# Side-chain swaps in a minibinder against a Brassicaceae helical domain

The starting design is a helical minibinder of 93 residues. Its target is a Brassicaceae protein, or one domain of it, from the tetratricopeptide-like helical domain superfamily.

Target sequence: MDMSGEGAAVLQRLEDALAVAEAEYLVKEARDVRLIIAQIHILQKNIDEALKSYEQLTKEDPKDFRPYLCSETTSIFGMIVNHK

Starting binder: SETIDDIKEKFIAVNLLLIIILLKKIAKEKGDEESVKKLIREIIKNASPRVRKLLIKAIKELKKSNKDPLDFYIKIQKKLIKEYKKILKEEEQ

The predicted pose of the binder on its target:
């Protein structure tokens, strides 16, 4: 239940897009890409990495509800992923 | 349990839906729809058959609705969490 091989390729393309967005000072686009990367971390069972990303995104722009929303549900998603 | 496996597959589909929603937003704003379409197709192709079926169904439902995509995602996310909590309650027996 993962995207291990293709997840790596998708993640790399998103990291490249993030670098471009940051170099071009496209702040809003960079935030969107960072949210997507965090969602991929959840799919790869990197729950703590996703939580750290959402926390940083919220700290940087507290008016953006999206990382806050994602953070609130990530612990439940972690429970689902790790359910035995 | 088969039921927990269903929830895990739904979890993957719901998470992929959010990724697709965000990618489409970026594509619209940048006017770079072809490279994003290719990425979305790769995401769908790499999903397991059951996850792909769930994801395609969710995308069709989103398109038929007049809802904002994020609002739609929040609704199905809440439904998934409710389903999971029901399984936890049944397993406590």
């Amino acid at each position: 239940m993962d995207m291990s091989g293709e997840g790596a390729a998708v993640l790399q393309r998103l990291e490249d897009a993030l670098a471009v967005a940051e170099a071009e000072y496209l702040v809003k686009e960079a935030r969107d890409v960072r949210l997507i990367i965090a969602q991929i971390h959840i799919l790869q069972k990197n729950i703590d990495e996703a939580l750290k990303s959402y926390e940083q995104l919220t700290k940087e722009d507290p008016k953006d509800f999206r990382p806050y929303l994602c953070s609130e549900t990530t612990s439940i998603f972690g429970m689902i992923v790790n359910h035995k | 349990s088969e039921t927990i496996d269903d929830i895990k597959e739904k979890f993957i589909a719901v998470n992929l839906l959010l990724i697709i929603i965000l990618l489409k937003k970026i594509a619209k704003e940048k006017g770079d729809e072809e490279s994003v379409k290719k990425l979305i197709r790769e995401i769908i192709k790499n999903a397991s058959p059951r996850v792909r079926k769930l994801l395609i169904k969710a995308i069709k439902e989103l398109k038929k609705s007049n809802k904002d995509p994020l609002d739609f995602y929040i609704k199905i996310q809440k439904k998934l969490i409710k389903e999971y909590k029901k399984i936890l309650k049944e397993e406590e027996q």

All structures here are computer models, and their effects on binding are predicted rather than measured.

The binder's helix 1 runs along the target, with Phe11 against the target's Ile42, Phe77 and Ile80, Ile19 against Gln39, and Leu22 against Leu35 and Ile36. Near the end of this helix, Lys25 and Lys30 form salt bridges with the target's Asp32 and Glu29. Helix 2 meets the target's N-terminal region, while helix 4 follows the stretch from the target's Phe65 to His83.

Each mutant is built on, and compared with, the best design so far, called the template.

## Ile81Val

Swapped into the starting design, Ile81Val is predicted to impair binding severely. In helix 4, the binder's Ile81 rests against the target's Thr73 and Ile76, whereas valine, one carbon shorter, reaches only Ile76. Several helix 1 contacts also disappear, so the shorter side chain may unsettle the fit well beyond its own site. The swap is dropped.

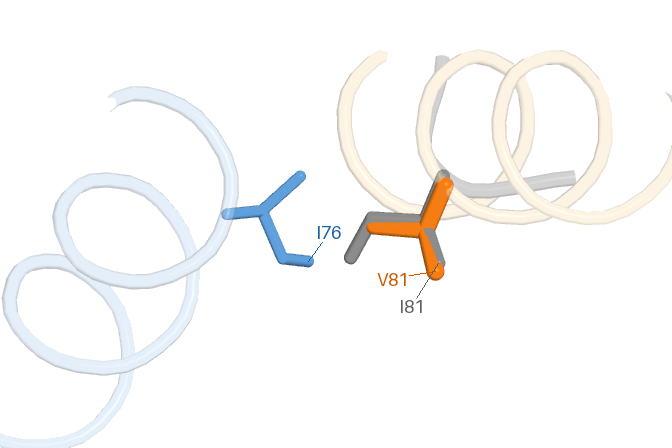
Ile81Val beside the target's Ile76, with the old binder laid onto the new pose; the old side chain is gray, the new one orange and target residues blue. Each close-up shows one of several predicted models, with close polar atoms joined by dashes; the discussion ignores those that don't recur across predictions.

## Ile81Leu

When Ile81Leu is applied, binding to the target should strengthen. Leucine keeps the contact with the target's Thr73 and trades Ile76 for Glu72, and the binder's neighbouring Leu80 now meets Thr73 too. Leucine is as large as isoleucine but branches farther from the backbone, which suits a helix and may place its bulk better on this surface. This mutant becomes the template.

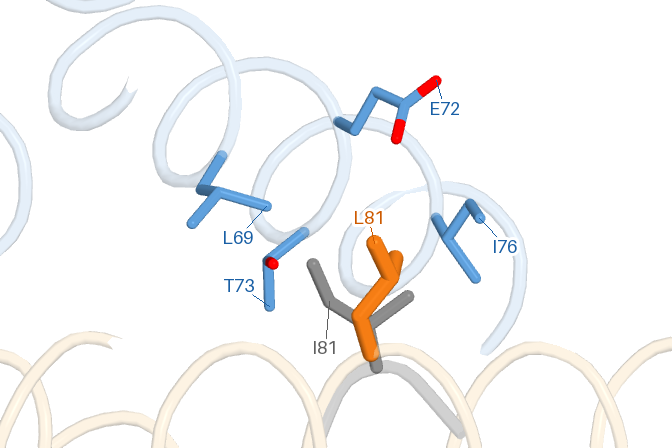
Ile81Leu with the target's Leu69, Glu72, Thr73 and Ile76, the old binder overlaid on the new pose.

## Ile19Met

According to the structural model, Ile19Met greatly decreases binding. In the template, Ile19 of helix 1 sits against the target's Ile36 and Gln39. Methionine keeps Gln39 but leaves Ile36 for Ile40 and Leu43, and the binder's Leu18 loses the target's Leu35. A compact, branched side chain probably fills this site better than a long, flexible one. Ile19 stays.

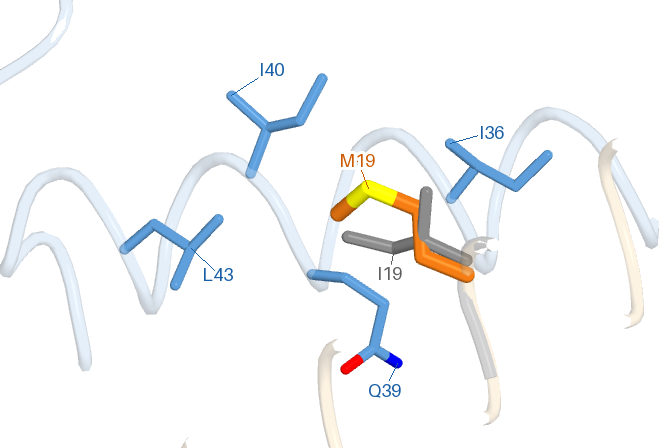
Ile19Met among the target's Ile36, Gln39, Ile40 and Leu43.

## Lys78Glu

Carrying Lys78Glu, the design is expected to bind far more weakly than the template. Lys78 in helix 4 lies against the target's Leu69, while glutamate finds no lasting partner. Lysine's long hydrocarbon stem can cover a nonpolar residue while its charge stays in water. Glutamate has less stem to offer, and its charge may be unwelcome near the target's Glu72. The lysine is retained.

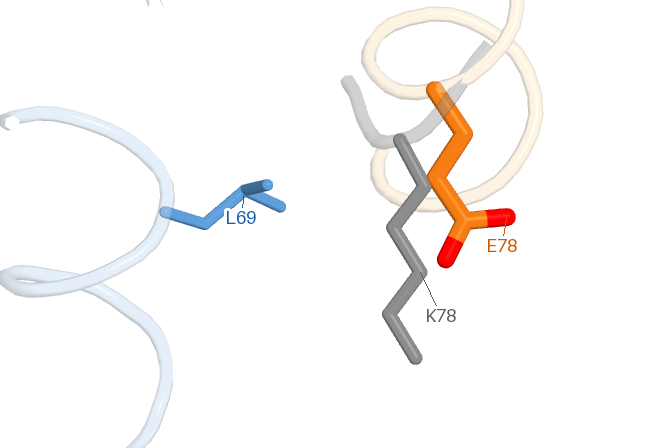
Lys78Glu next to the target's Leu69.

## Lys30His

Introduced into the template, Lys30His makes no appreciable difference to predicted binding. The salt bridge from the binder's Lys30 to the target's Glu29 gives way to a hydrogen bond and close contact with the same residue. This end of helix 1 seems content with either polar partner for the glutamate. The template is unchanged.

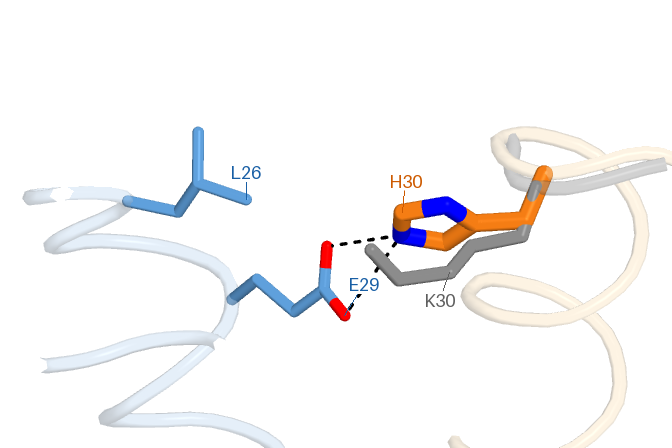
Lys30His near the target's Leu26 and Glu29.

## Gln77Asn

With Gln77Asn applied, binding should persist at about the same level. Both amides at this helix 4 position touch the target's Leu69 and Thr73 and form a hydrogen bond to Thr73. Asparagine apparently does the same job with a shorter side chain. The mutant is not adopted.

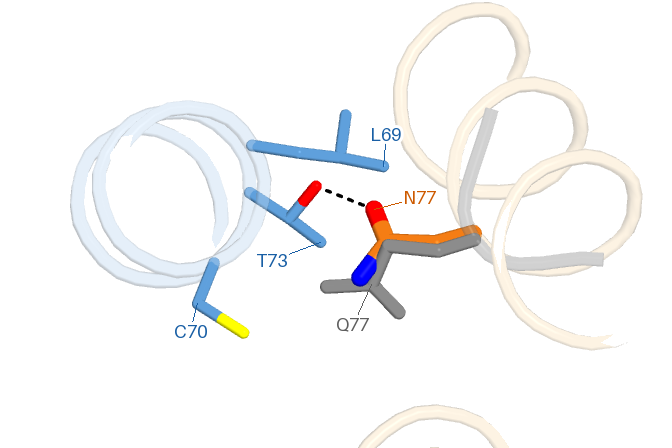
Gln77Asn facing the target's Leu69, Cys70 and Thr73.

## Lys25Arg and Leu39Ile

The model indicates that Lys25Arg with Leu39Ile leaves binding essentially unaffected. Arginine preserves the salt bridge to the target's Asp32 and, like lysine, sits close to the positive charge of the target's Arg66. In helix 2, Leu39 contacts the target's Val10, whereas isoleucine merely grazes Arg13. The pair is tolerated, though small opposing effects cannot be excluded, and neither swap is kept.

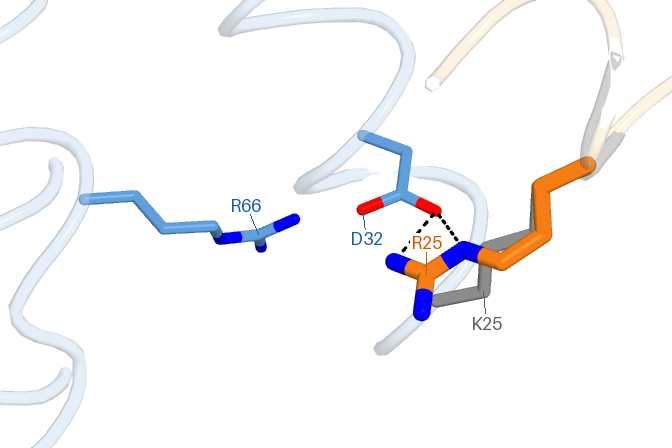
Lys25Arg with the target's Asp32 and Arg66.

## Ile26Leu

With Ile26Leu, the design is expected to bind much as the template does. Ile26 in helix 1 leans on the target's Asp32, and leucine shifts to Glu29 and Val33. The two similar side chains seem to provide equivalent cover for this partly charged patch. Ile26 remains.

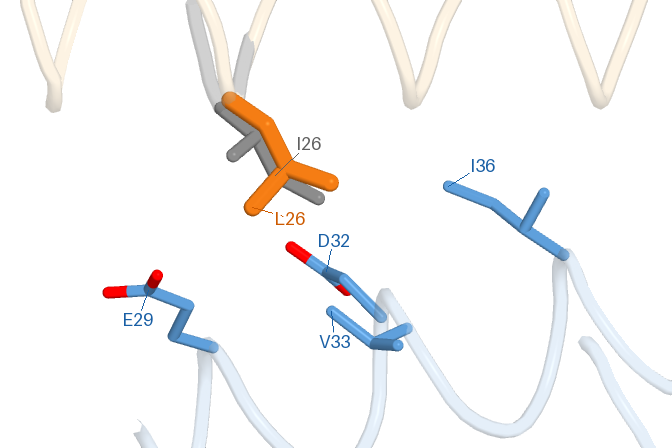
Ile26Leu alongside the target's Glu29, Asp32, Val33 and Ile36.

## Ile74Lys

Swapped into the template, Ile74Lys boosts predicted binding. Ile74 in helix 4 touches the target's Leu69, while lysine lies against Phe65 instead. Elsewhere, the binder's Leu70 regains the target's Arg66, and Asn46 forms a hydrogen bond to the target's Glu6. Lysine favors a helix more than isoleucine does, and its stem may cover the aromatic ring while its tip stays solvated. This mutant is the new template.

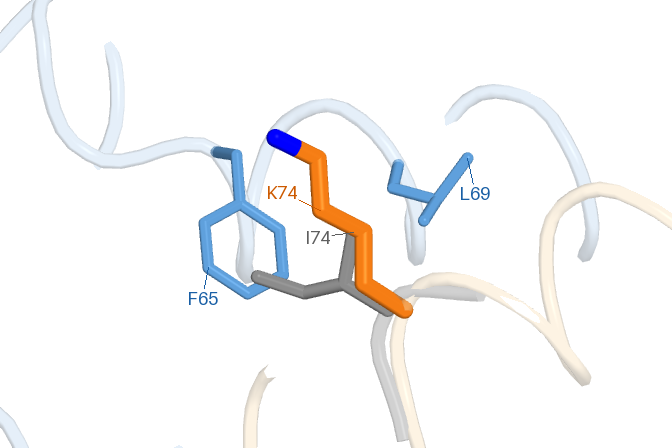
Ile74Lys beside the target's Phe65 and Leu69.

## Gln77Asn and Glu91Leu

When Gln77Asn and Glu91Leu are applied together, the interaction should grow stronger. Asn77 keeps the contact with the target's Leu69 and makes a hydrogen bond to Thr73. Near the end of helix 4, Glu91 had a salt bridge to the target's Lys84. Leucine gives this up, settles against the target's Ile80 and His83, and forms a backbone hydrogen bond to His83.

The added nonpolar contact is a plausible source of the gain, since Gln77Asn alone appeared neutral. That was on an earlier template, however, and Glu91Leu is not tested alone, so the credit belongs to the pair. Both swaps enter the template.

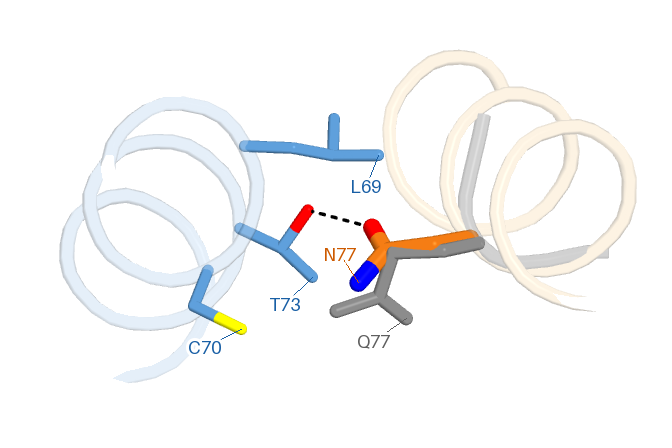
Gln77Asn in the double mutant, with the target's Leu69, Cys70 and Thr73.

## Tyr84Phe

According to the model, Tyr84Phe has little effect on binding. Either ring in helix 4 nestles among the target's Thr73, Ile76, Phe77 and Ile80. The ring appears to do the work in this largely nonpolar site, with the hydroxyl dispensable. The template keeps tyrosine.

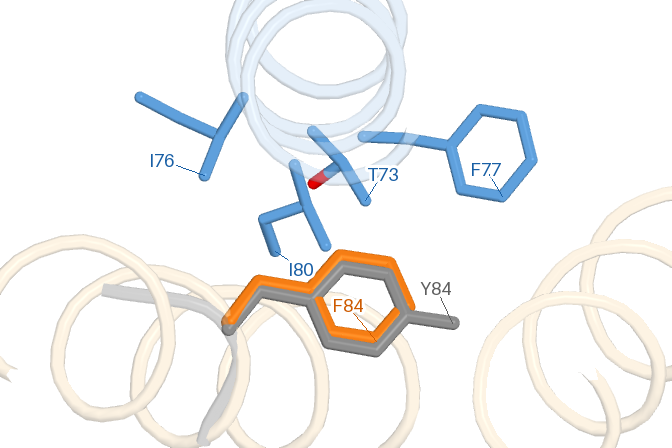
Tyr84Phe against the target's Thr73, Ile76, Phe77 and Ile80.

## Leu16Tyr

Carrying Leu16Tyr, the binder is predicted to hold the target about as well as the template. Leucine and tyrosine at this helix 1 position both touch the target's Leu43. There seems to be room for a ring, but the extra bulk finds no new partner. The swap is set aside.

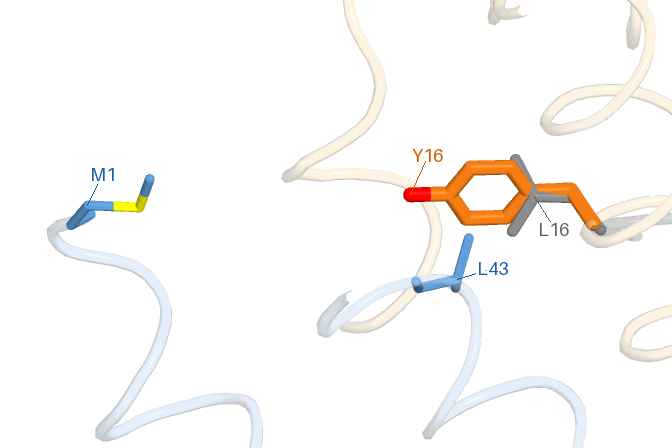
Leu16Tyr near the target's Met1 and Leu43.

## Leu22Ile and Ile26Gly

Placed in the template, Leu22Ile and Ile26Gly sharply impair predicted binding. The binder's Leu22 had covered the target's Leu35 and Ile36, and Ile26 had touched Asp32. Neither replacement holds a stable contact, and the salt bridges from the binder's Lys25 and Lys30 vanish too. Glycine removes a side chain and tends to loosen a helix, while isoleucine changes the shape at position 22, so either could dislodge this end of helix 1. Both are discarded.

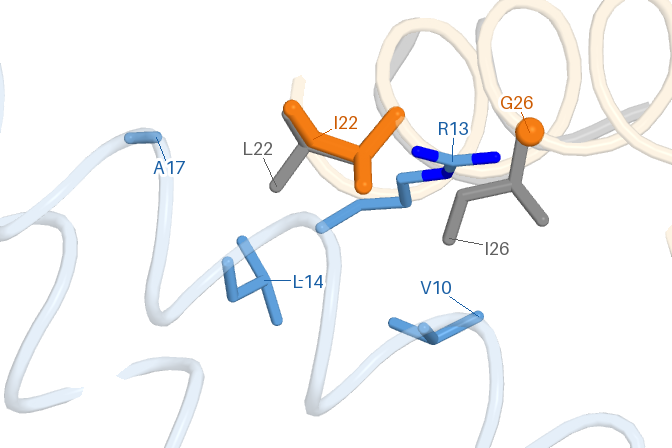
Leu22Ile and Ile26Gly with the target's Val10, Arg13, Leu14 and Ala17, the old binder laid onto the new pose.

## Leu22Val and Leu80Pro

With Leu22Val and Leu80Pro applied, binding should weaken substantially. Valine retains the target's Ile36 but exchanges Leu35 for Asp32, and the binder's Leu18 also loses Leu35. Leu80 only brushed the target's Thr73, and proline has no regular contact. Because proline lacks the backbone amide hydrogen that a helix relies on, distortion of helix 4 could matter as much as the poorer cover of Leu35. The pair is rejected.

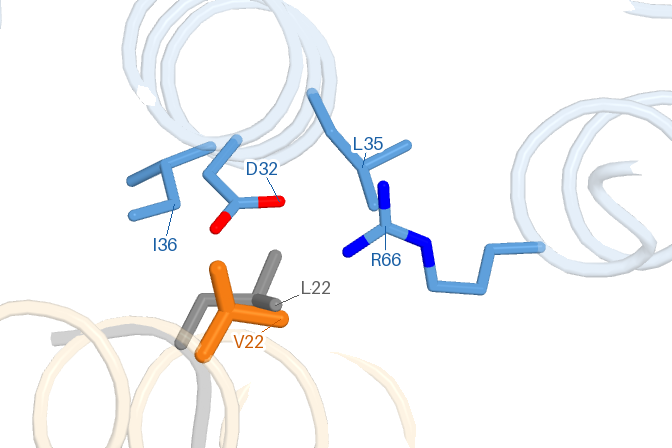
Leu22Val with the target's Asp32, Leu35, Ile36 and Arg66.

## Lys74Val

The structural model suggests that Lys74Val decreases binding. Valine keeps the target's Phe65 and adds Leu69, so its own contacts do not explain the loss. Farther away, the binder's Ile43 loses the target's Val10 and Ile40. Valine, like the original isoleucine, branches next to the backbone, and both fare worse than lysine, which hints that a flexible, helix-friendly residue suits this position. Lys74 stays.

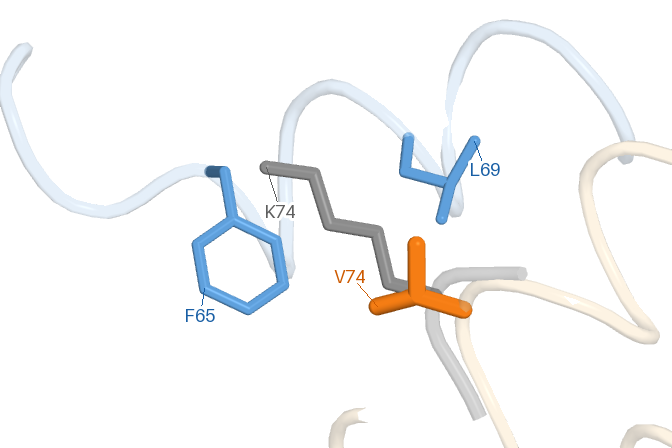
Lys74Val beside the target's Phe65 and Leu69.

## Leu22Phe and Glu92Leu

Carrying Leu22Phe and Glu92Leu, the design is probably a much weaker binder than the template. Phenylalanine keeps the target's Leu35 and Ile36 and extends to Arg66, but the binder's Leu23 loses Ile36 and Lys30 loses its salt bridge to the target's Glu29. Position 92 only skims the target's His83, before and after. The bulky ring may push helix 1 out of place, although the two swaps are not separated. Neither is carried forward.

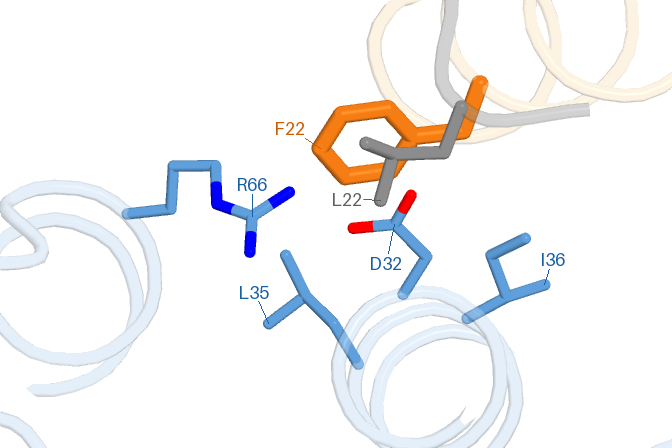
Leu22Phe among the target's Asp32, Leu35, Ile36 and Arg66.

## Ile4Arg and Ala47Lys

Added to the template, Ile4Arg and Ala47Lys leave predicted binding much as it was. The binder's Ile4 had only a glancing contact with the target's Ile80, whereas arginine forms hydrogen bonds to the backbone of Val81 and His83. In the loop after helix 2, Ala47 touches the target's Met1, and lysine reaches Leu43 instead. These peripheral contacts may be too exposed to water to add much. The template stands.

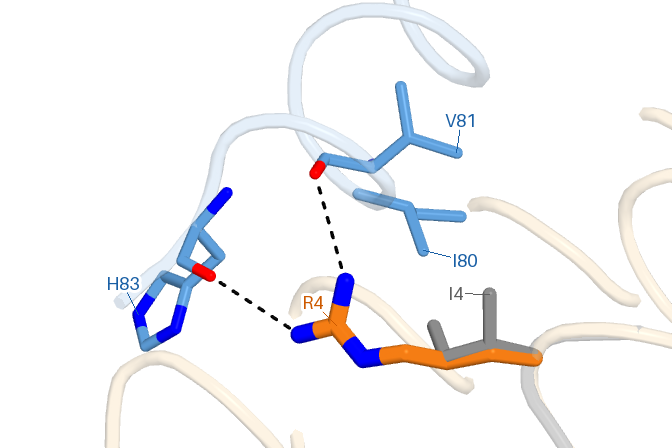
Ile4Arg near the target's Ile80, Val81 and His83.

## The final design

The best design overall carries Ile74Lys, Gln77Asn, Ile81Leu and Glu91Leu, all in helix 4. It is predicted to bind far better than the starting design, and its interface is modelled with confidence.

Final binder: SETIDDIKEKFIAVNLLLIIILLKKIAKEKGDEESVKKLIREIIKNASPRVRKLLIKAIKELKKSNKDPLDFYKKINKKLLKEYKKILKELEQ

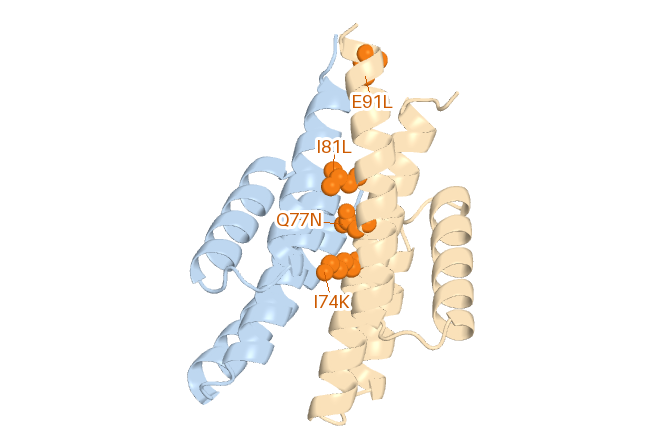
The whole final complex, with the target pale blue, the binder pale orange and the side chains that differ from the start shown as orange spheres.

## What this target wants from a binder

The predictions favor well-fitted nonpolar side chains along helix 1. The binder's Phe11 lies against the target's Ile42, Thr73, Thr74 and Phe77, and isoleucine is preferred to methionine at position 19, beside the target's Gln39. Leucine is the safest choice at position 22, over the target's Leu35 and Ile36, though every alternative there came with a second swap. Near the target's acidic Asp32 and Glu29, lysine or arginine serves at binder position 25, and lysine or histidine at 30.

On helix 4, the models favor lysines at 74 and 78 over the target's Phe65 and Leu69, an amide at 77 for a hydrogen bond to Thr73, leucine at 81 and an aromatic ring at 84. Leucine at 91, adopted together with Asn77, extends the nonpolar surface to the target's Ile80 and His83.

The predictions argue against valine at 74 or 81, glutamate at 78 and methionine at 19. Glycine or proline within the contacting helices also looks risky, although each appears only in a double mutant. Additional contacts alone are a poor guide, since several mutants gain them with no predicted benefit.